# Designing a minibinder against Culicoides CSON004099

The site on CSON004099, a protein from Culicoides, poses a problem of mixed chemistry. Hydrophobic side chains lie among lysines and acidic residues, on a surface assembled from helices, loops and a short stretch of strand. A binder has to cover the nonpolar parts while accommodating charges of both signs.

Target sequence: MVTYEELFAKIEAHINKADKTKERKVPYSYTFKLTKDGNVIKSYFIDLKNLTYKVGEHPADCTITLDHELMVKLGTGAMKAADALSQDLVSIEGKVELVMALETFIGQLNA

Starting minibinder: MTQEEKEDLAKVIIVFARQFLKIPKKNKEDRKRLGGVIEENYIKLKGEDKEFSKELQKILEEIARGDQELLNHIRRAAQ

Structure prediction before any mutation:
């Protein structure tokens, strides 16, 4: 069973090994606010434009609040972002359209 | 484009339309930006499956009832 901590460790490793000389396919920043029973238990800041990874809430182009187990399903490809959006399982602040750009990053992460 | 992918795109366009309605009308920049995103994705779907896009158009116009700016975006993309 993959945990959100294991997922985000994988994301950090992916960012750290990214080729900085290549054009970013997903040049946006995200803050993920992970919940358990409706309470935020952990937040991560992922800046795919500048290849920066931080624990905590930071201003981002798109801030996504969702259950920590749902985040694992999305990050592993077990659930599609379109389904999570249509079922109102996520709360989005900022540029909502950037959630779909995240699918490209998820594909890269799991390649 | 698979049928599943077309259905996923339609769901996303619907979500974007509902989010458009939440942007205050005074916020012209954000409404124009998201309206353009809606148009771009609708046009992509129409190029893939014109009949499916017509069914989506009916849903989007119902969602856009009461917001002429969103209706205009939908109708322009469907031309």
């Amino acid at each position: 069973m993959v945990t959100y901590e294991e997922l985000f460790a994988k994301i950090e490793a992916h960012i750290n090994k990214a080729d900085k000389t290549k054009e970013r396919k997903v040049p946006y920043s995200y803050t993920f606010k992970l919940t358990k029973d409706g309470n935020v238990i952990k937040s991560y800041f992922i800046d795919l434009k500048n290849l920066t990874y931080k624990v905590g809430e930071h201003p981002a182009d798109c801030t996504i609040t969702l259950d920590h187990e749902l985040m694992v399903k999305l990050g592993t490809g077990a659930m599609k972002a379109a389904d999570a959006l249509s079922q109102d399982l996520v709360s989005i602040e900022g540029k909502v359209e950037l959630v779909m750009a995240l699918e490209t990053f998820i594909g890269q992460l799991n390649a | 484009m698979t049928q599943e992918e077309k259905e996923d795109l339609a769901k996303v366009i619907i979500v974007f339309a509902r989010q458009f309605l939440k942007i205050p009308k005074k916020n012209k920049e954000d409404r124009k930006r998201l309206g353009g995103v809606i148009e771009e994705n609708y046009i992509k779907l129409k190029g893939e499956d014109k009949e499916f896009s017509k069914e989506l158009q009916k849903i989007l116009e119902e969602i856009a009832r009461g917001d002429q700016e969103l209706l205009n975006h939908i109708r322009r993309a469907a031309q």

All structures here are computed, and every change in binding is a prediction rather than a measurement.

The binder ends at position 79, so every residue cited from K80 onward belongs to the target. The binder's first helix runs from the target's K80 and D83, past A82, L85 and M100, to V96, while its second helix faces K95, V96 and E97. Each design makes one mutation in the baseline, the best sequence so far.

## Design 1: N to D at position 27

The binder's N27 sits in a loop and has no steady contact with the target. The aspartate variant is thought to leave the binder better able to bind, and it becomes the baseline. D27 makes no steady contact either, so the interface does not explain the gain. The added negative charge might suit this lysine-rich stretch of the binder.

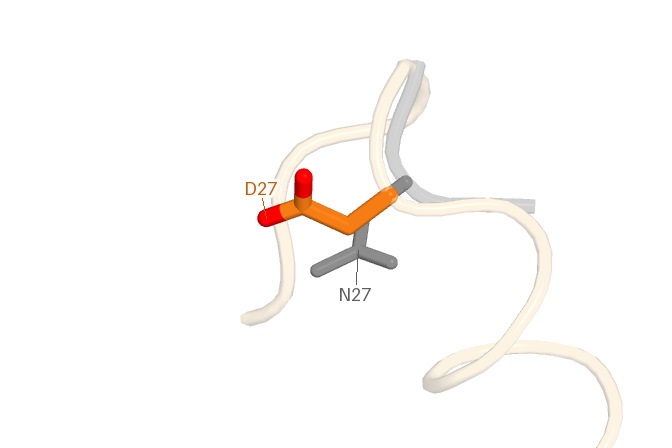
N to D at position 27, with the old side chain in gray and the new in orange; target residues, blue in these close-ups, are too distant to appear here. These views use one predicted model apiece and draw its polar contacts as dashes; the description keeps to bonds found in a majority of the models.

## Design 2: F to L at position 16

F16, on the first helix, rests against the target's V96 and E97. Predicted binding with leucine is far worse than the baseline's, and phenylalanine stays. L16 still touches E97 but loses V96. Leucine is hydrophobic too, but it probably lacks the reach and broad face needed to cover both residues.

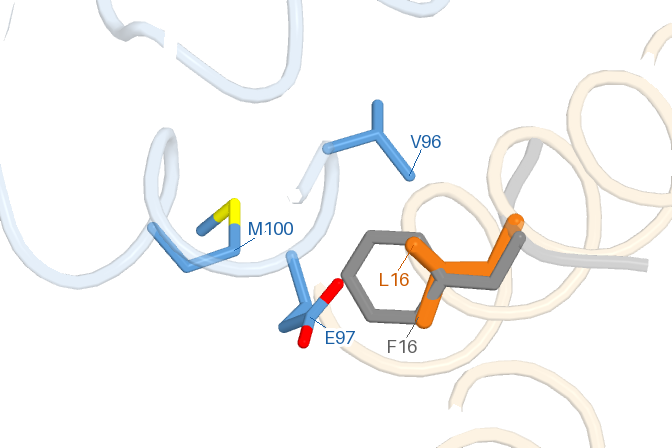
F to L at position 16, shown with the target's V96, E97 and M100.

## Design 3: Q to Y at position 19

Q19, farther along the first helix, lies against the target's V96. Tyrosine appears highly beneficial to binding in the model and enters the baseline. Y19 keeps the V96 contact, adds packing against I92 in the target's strand, and hydrogen bonds to the I92 backbone. The likely advantage is that one side chain offers both a ring for two hydrophobic residues and a hydroxyl for the main chain.

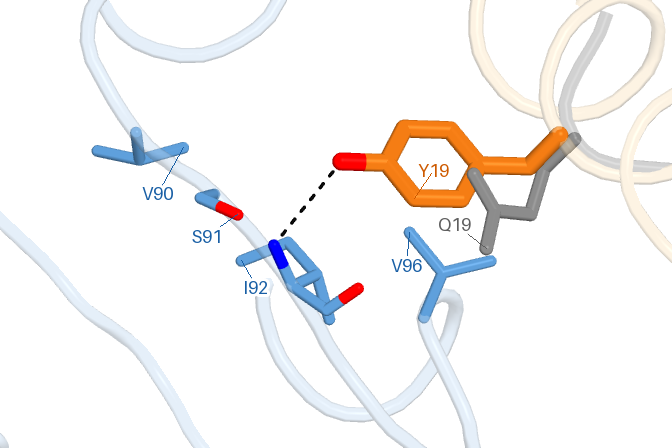
Q to Y at position 19, beside the target's V90, S91, I92 and V96.

## Design 4: L to M at position 34

L34 meets the target's V96 from the binder's second helix. The methionine variant is expected to be much less able to bind, and it is dropped. M34 still contacts V96, but the hydrogen bond from Y19 to the I92 backbone disappears. A longer, unbranched side chain may disturb the arrangement around V96 enough to affect the neighboring contact.

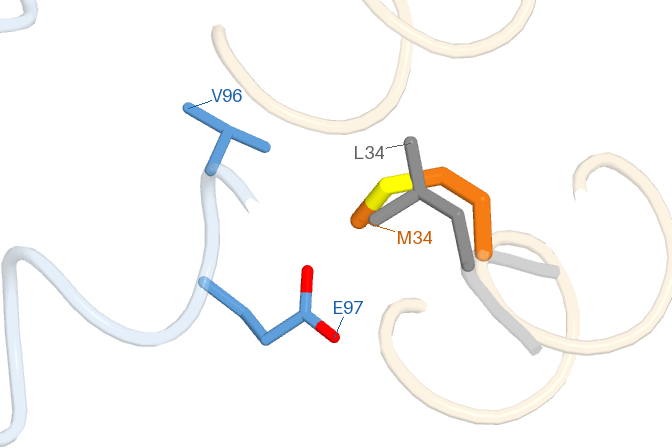
L to M at position 34, with the target's V96 and E97.

## Design 5: D to N at position 8

D8, on the first helix, forms a salt bridge with the target's K80 and touches A82, but also lies near the like-charged D83. With asparagine, the modelled interaction is weaker than the baseline's, so D8 remains. N8 only grazes A82 and D83, and the binder's E4 also loses its salt bridge to K80. The attraction to K80 seems to be worth more than relief from the repulsion by D83.

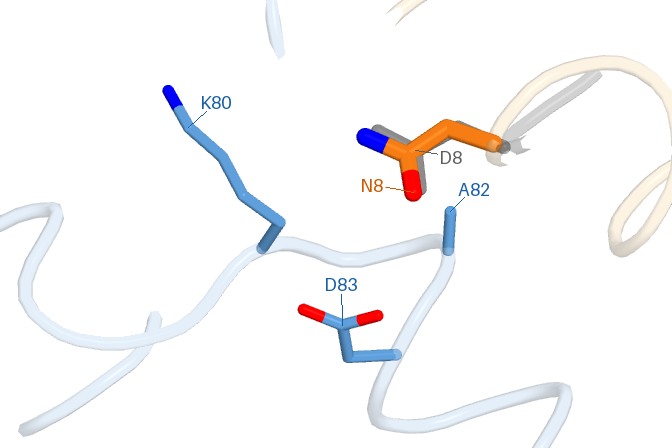
D to N at position 8, near the target's K80, A82 and D83.

## Design 6: L to H at position 34

The baseline's leucine makes a nonpolar contact with the target's V96. Histidine appears strongly detrimental to predicted binding and is not kept. H34 hardly reaches V96. A flat, polar ring is probably a poor substitute for a branched aliphatic group against valine.

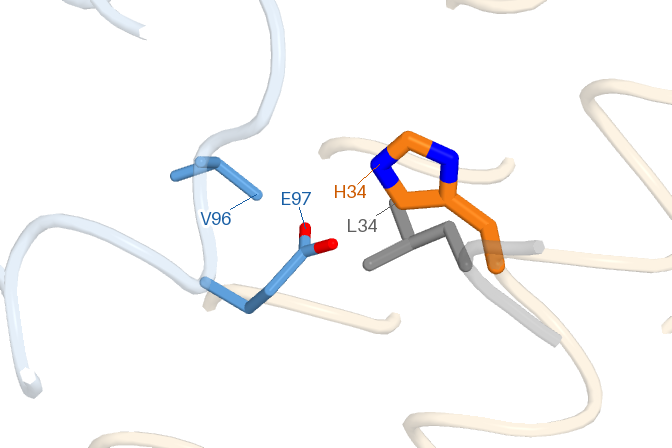
L to H at position 34, alongside the target's V96 and E97.

## Design 7: F to M at position 16

The F16 ring spans the target's V96 and E97. The methionine variant is predicted to bind less well, leaving the baseline unchanged. Like leucine, M16 retains E97 and gives up V96, although the penalty is smaller. Its flexibility may allow a better compromise without replacing the ring's surface.

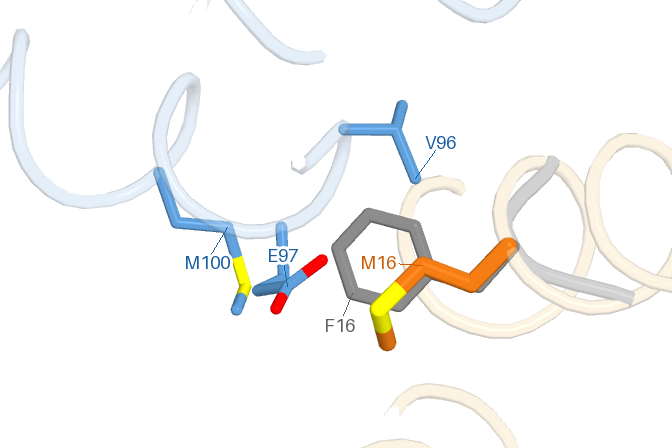
M in place of F at position 16, with the target's V96, E97 and M100.

## Design 8: F to N at position 16

Here again the starting point is phenylalanine against the target's V96 and E97. Computed binding with asparagine falls far below the baseline's, and the mutation is discarded. N16 merely brushes E97, and along the same helix both D8 and V12 lose contact with A82, while D8 moves away from D83. A small polar residue here seems to change how the whole helix sits.

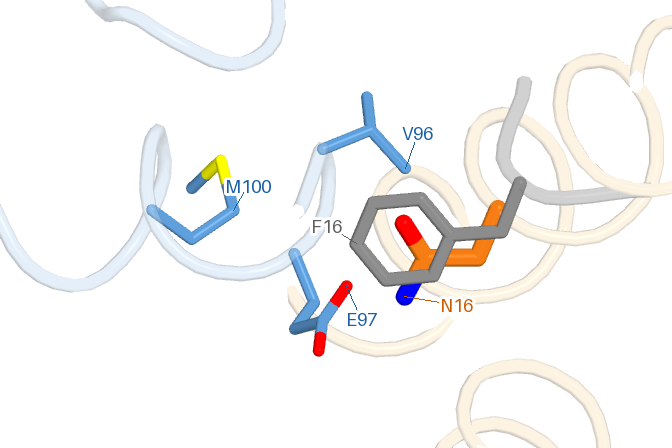
F to N at position 16, facing the target's V96, E97 and M100.

## Design 9: V to D at position 37

V37, on the second helix, sits against the target's E97. Aspartate appears very damaging to binding in the prediction, so valine stays. D37 still contacts E97, and the binder's L34 now touches it too, so lost packing is not the explanation. More likely, a carboxylate is costly beside a glutamate, and aspartate is also a poor helix former.

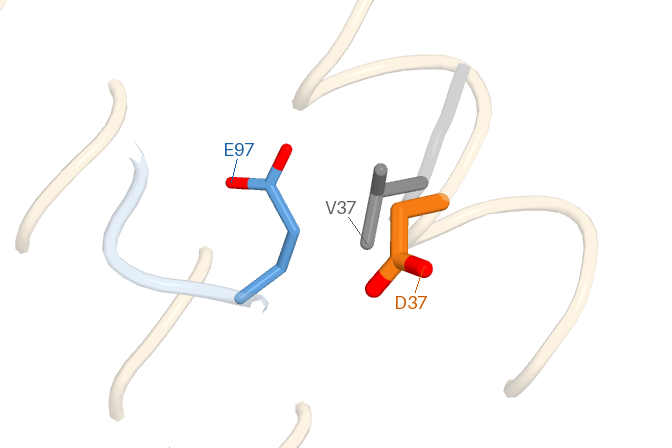
V to D at position 37, next to the target's E97.

## Design 10: R to Q at position 33

R33, on the second helix, lies along the target's K95 and forms a salt bridge with E97. The glutamine variant is thought to be far less able to bind and is set aside. Q33 hydrogen bonds to K95 but has no link to E97. One neutral hydrogen bond apparently cannot repay the loss of both the ion pair and the packing.

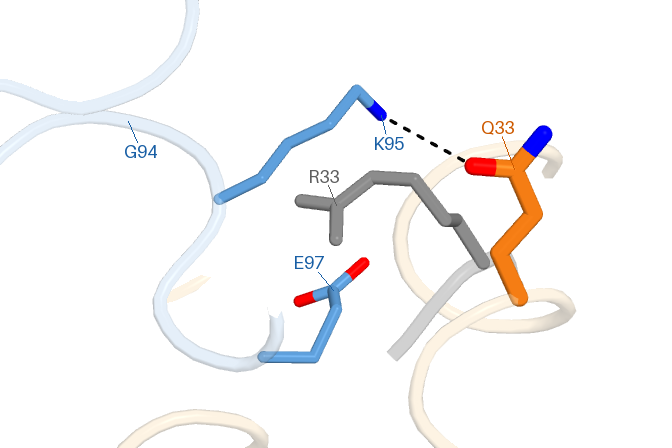
R to Q at position 33, with the target's G94, K95 and E97.

## Design 11: R to K at position 33

The baseline's arginine engages both K95 and E97 on the target. With lysine, predicted affinity is much lower, and R33 is retained. K33 makes no salt bridge to E97 and instead puts its charge near K95. Positive charge alone is therefore unlikely to be enough; arginine's extra reach and broad guanidinium group probably deliver it to the acidic partner.

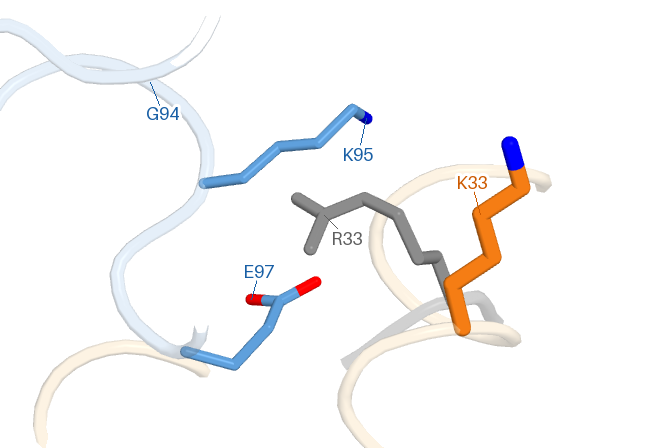
R to K at position 33, beside the target's G94, K95 and E97.

## Design 12: R to E at position 33

This mutation reverses the charge of the residue that touches the target's K95 and pairs with E97. It appears highly detrimental to modelled binding, and the baseline stands. E33 does form a salt bridge with K95, but it also lies close to E97, whose charge it shares. Taken together, the three replacements suggest that this position depends on pairing with E97 while packing along K95.

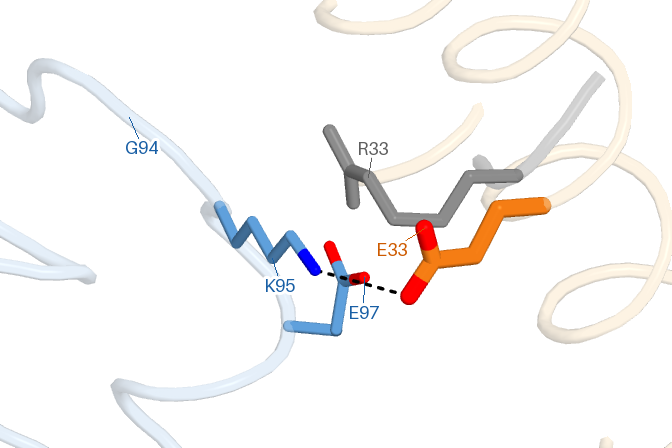
R to E at position 33, shown with the target's G94, K95 and E97.

## Design 13: Y to F at position 19

Y19 contacts the target's I92 and V96 and hydrogen bonds to the I92 backbone. The phenylalanine variant is expected to bind less well, so tyrosine stays. F19 preserves both packing contacts but cannot make the hydrogen bond. Because the two residues differ only by a hydroxyl, this is good evidence that the hydroxyl contributes in the model, beyond whatever the ring provides.

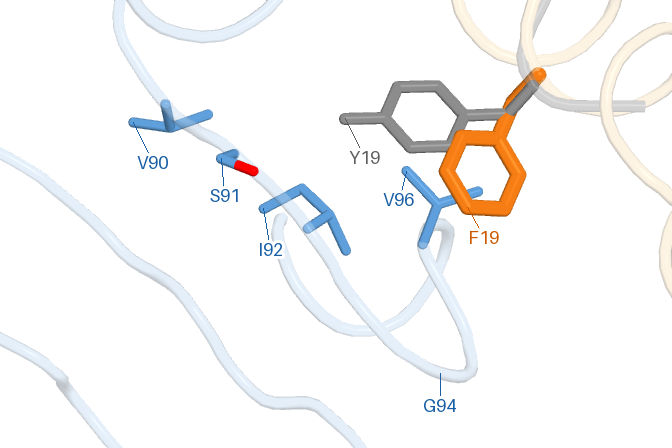
Y to F at position 19, among the target's V90, S91, I92, G94 and V96.

## Design 14: E to K at position 4

E4, near the start of the first helix, forms a salt bridge with the target's K80. Predicted binding with lysine is poorer than the baseline's, and E4 remains. K4 makes only glancing contact with D83. The binder's D8 also loses K80 and A82, and its K11 loses a salt bridge to D83. These charged contacts seem to work as a network, which one reversal can unsettle.

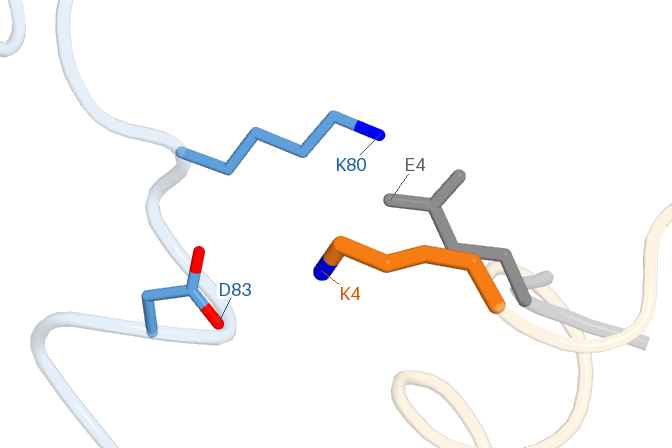
E to K at position 4, with the target's K80 and D83.

## Design 15: F to K at position 16

F16 provides a nonpolar face for the target's V96 and E97. Lysine appears severely detrimental to computed binding and is not carried forward. The variant cannot be placed on the target with confidence, so there are no new contacts to interpret. Any attraction to E97 presumably fails to make up for putting a flexible, charged chain where the ring was.

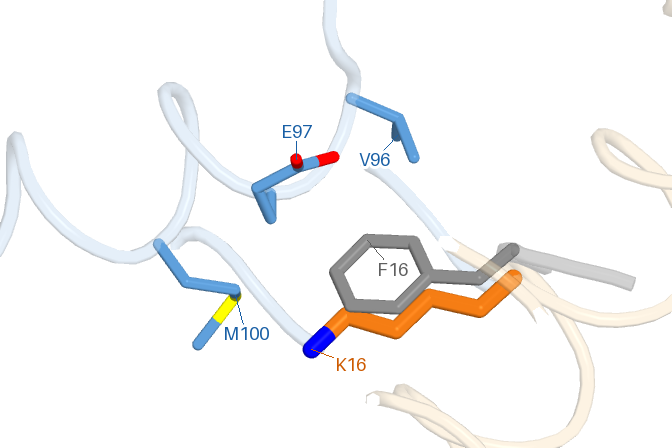
F to K at position 16, drawn with the target's V96, E97 and M100.

## Design 16: F to Y at position 16

The baseline still has phenylalanine against the target's V96 and E97. The tyrosine variant is predicted to be better able to bind, and it becomes the new baseline. Y16 touches the same two residues, with no new hydrogen bond to the target, so the contacts do not account for the gain. Possibly the ring preserves the fit while the hydroxyl suits the polar surroundings of E97.

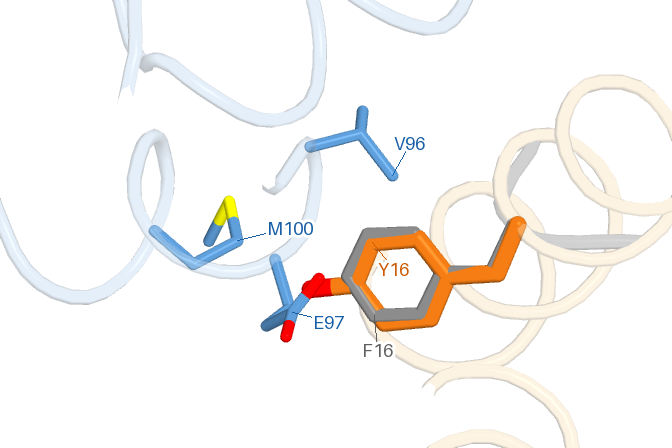
F to Y at position 16, alongside the target's V96, E97 and M100.

## Design 17: L to Y at position 34

L34 sits against the target's V96, which the binder's Y16 and Y19 also touch. Expected binding with tyrosine here is far worse than the baseline's, so leucine is kept. No reliable bound arrangement emerges for this variant. A large ring may crowd the space, and with the methionine and histidine results this points to a need for leucine's particular shape.

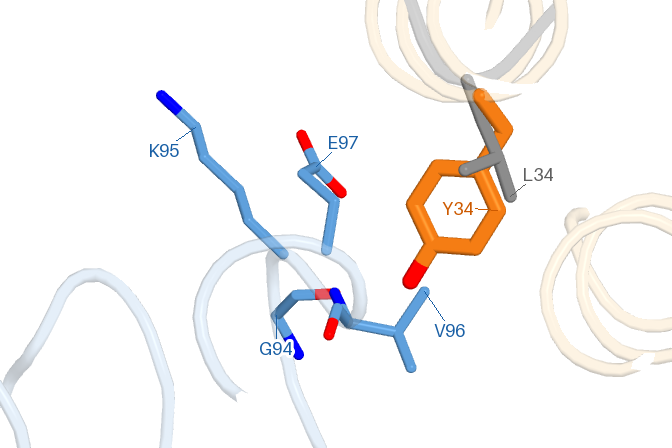
L to Y at position 34, with the variant laid onto the earlier design's pose beside the target's G94, K95, V96 and E97.

## Design 18: Y to W at position 16

Y16 lies across the target's V96 and E97. Tryptophan appears detrimental to predicted binding, and tyrosine stays. W16 keeps both contacts and adds M100, so touching more of the target does not guarantee a gain. The contacts do not explain the loss, though the bulkier indole may fit less comfortably than a single ring.

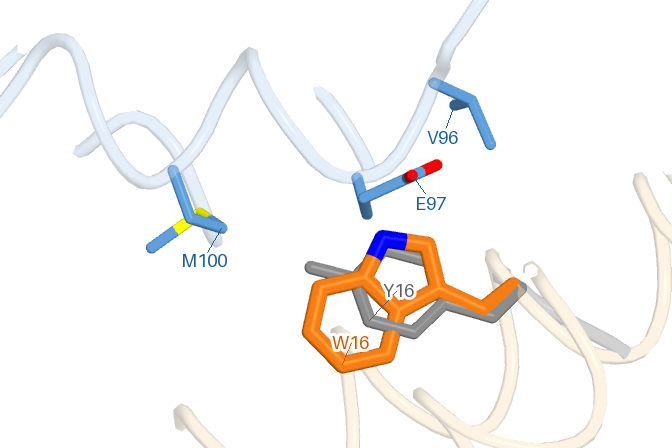
Y to W at position 16, with the target's V96, E97 and M100.

## Design 19: D to E at position 30

D30, on the second helix, has no steady contact with the target. The glutamate variant is thought to be much less able to bind and is dropped. E30 just grazes K95, but contacts shift along the first helix. V15 gains A82 and M100, and Y16 gains M100, while E4 loses its K80 salt bridge and D8 moves off A82 and D83. The binder seems to sit differently, perhaps because aspartate helps to shape the start of the second helix.

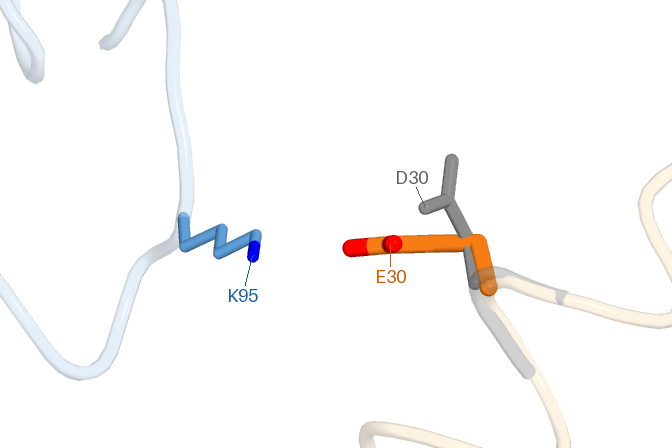
D to E at position 30, with the old binder laid onto the new pose near the target's K95.

## The final design

The best design overall is design 16, which combines N to D at position 27, Q to Y at position 19 and F to Y at position 16. It is predicted to bind far better than the starting sequence, and its interface is modelled with confidence.

Final sequence: MTQEEKEDLAKVIIVYARYFLKIPKKDKEDRKRLGGVIEENYIKLKGEDKEFSKELQKILEEIARGDQELLNHIRRAAQ

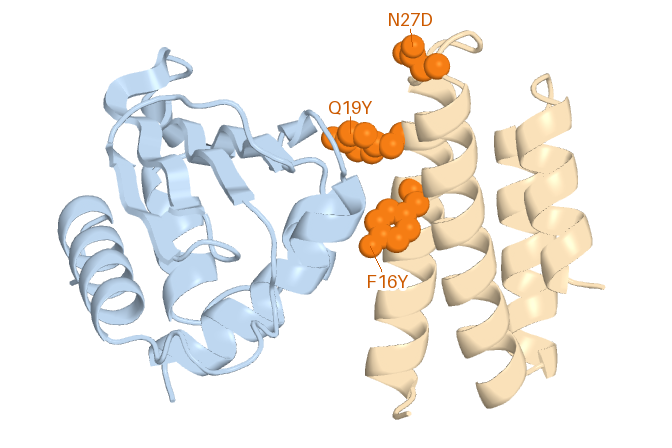
The whole final complex, with the target in pale blue, the binder in pale orange and the side chains that differ from the start as orange spheres.

## What this target wants from a binder

The predictions favor close, well-shaped packing around the target's V96. That means a single aromatic ring at binder position 16, preferably tyrosine, a tyrosine at 19 that also reaches the I92 backbone, and leucine at 34. The binder's V12 and V15 cover A82, M100 and L85, and K11 rests on S86, although these positions are untested.

Among the charges, the predictions favor arginine at 33 to pair with E97, a nonpolar valine at 37 beside it, and acidic residues at 4 and 8 for K80. Aspartates are preferred at 27 and 30, although neither steadily touches the target.

The models argue against non-aromatic or oversized side chains at 16, an acid at 37, and removing the negative charges that face K80. Even conservative replacements at 30, 33 and 34 carry large predicted costs, so chemical similarity is a poor guide at those positions.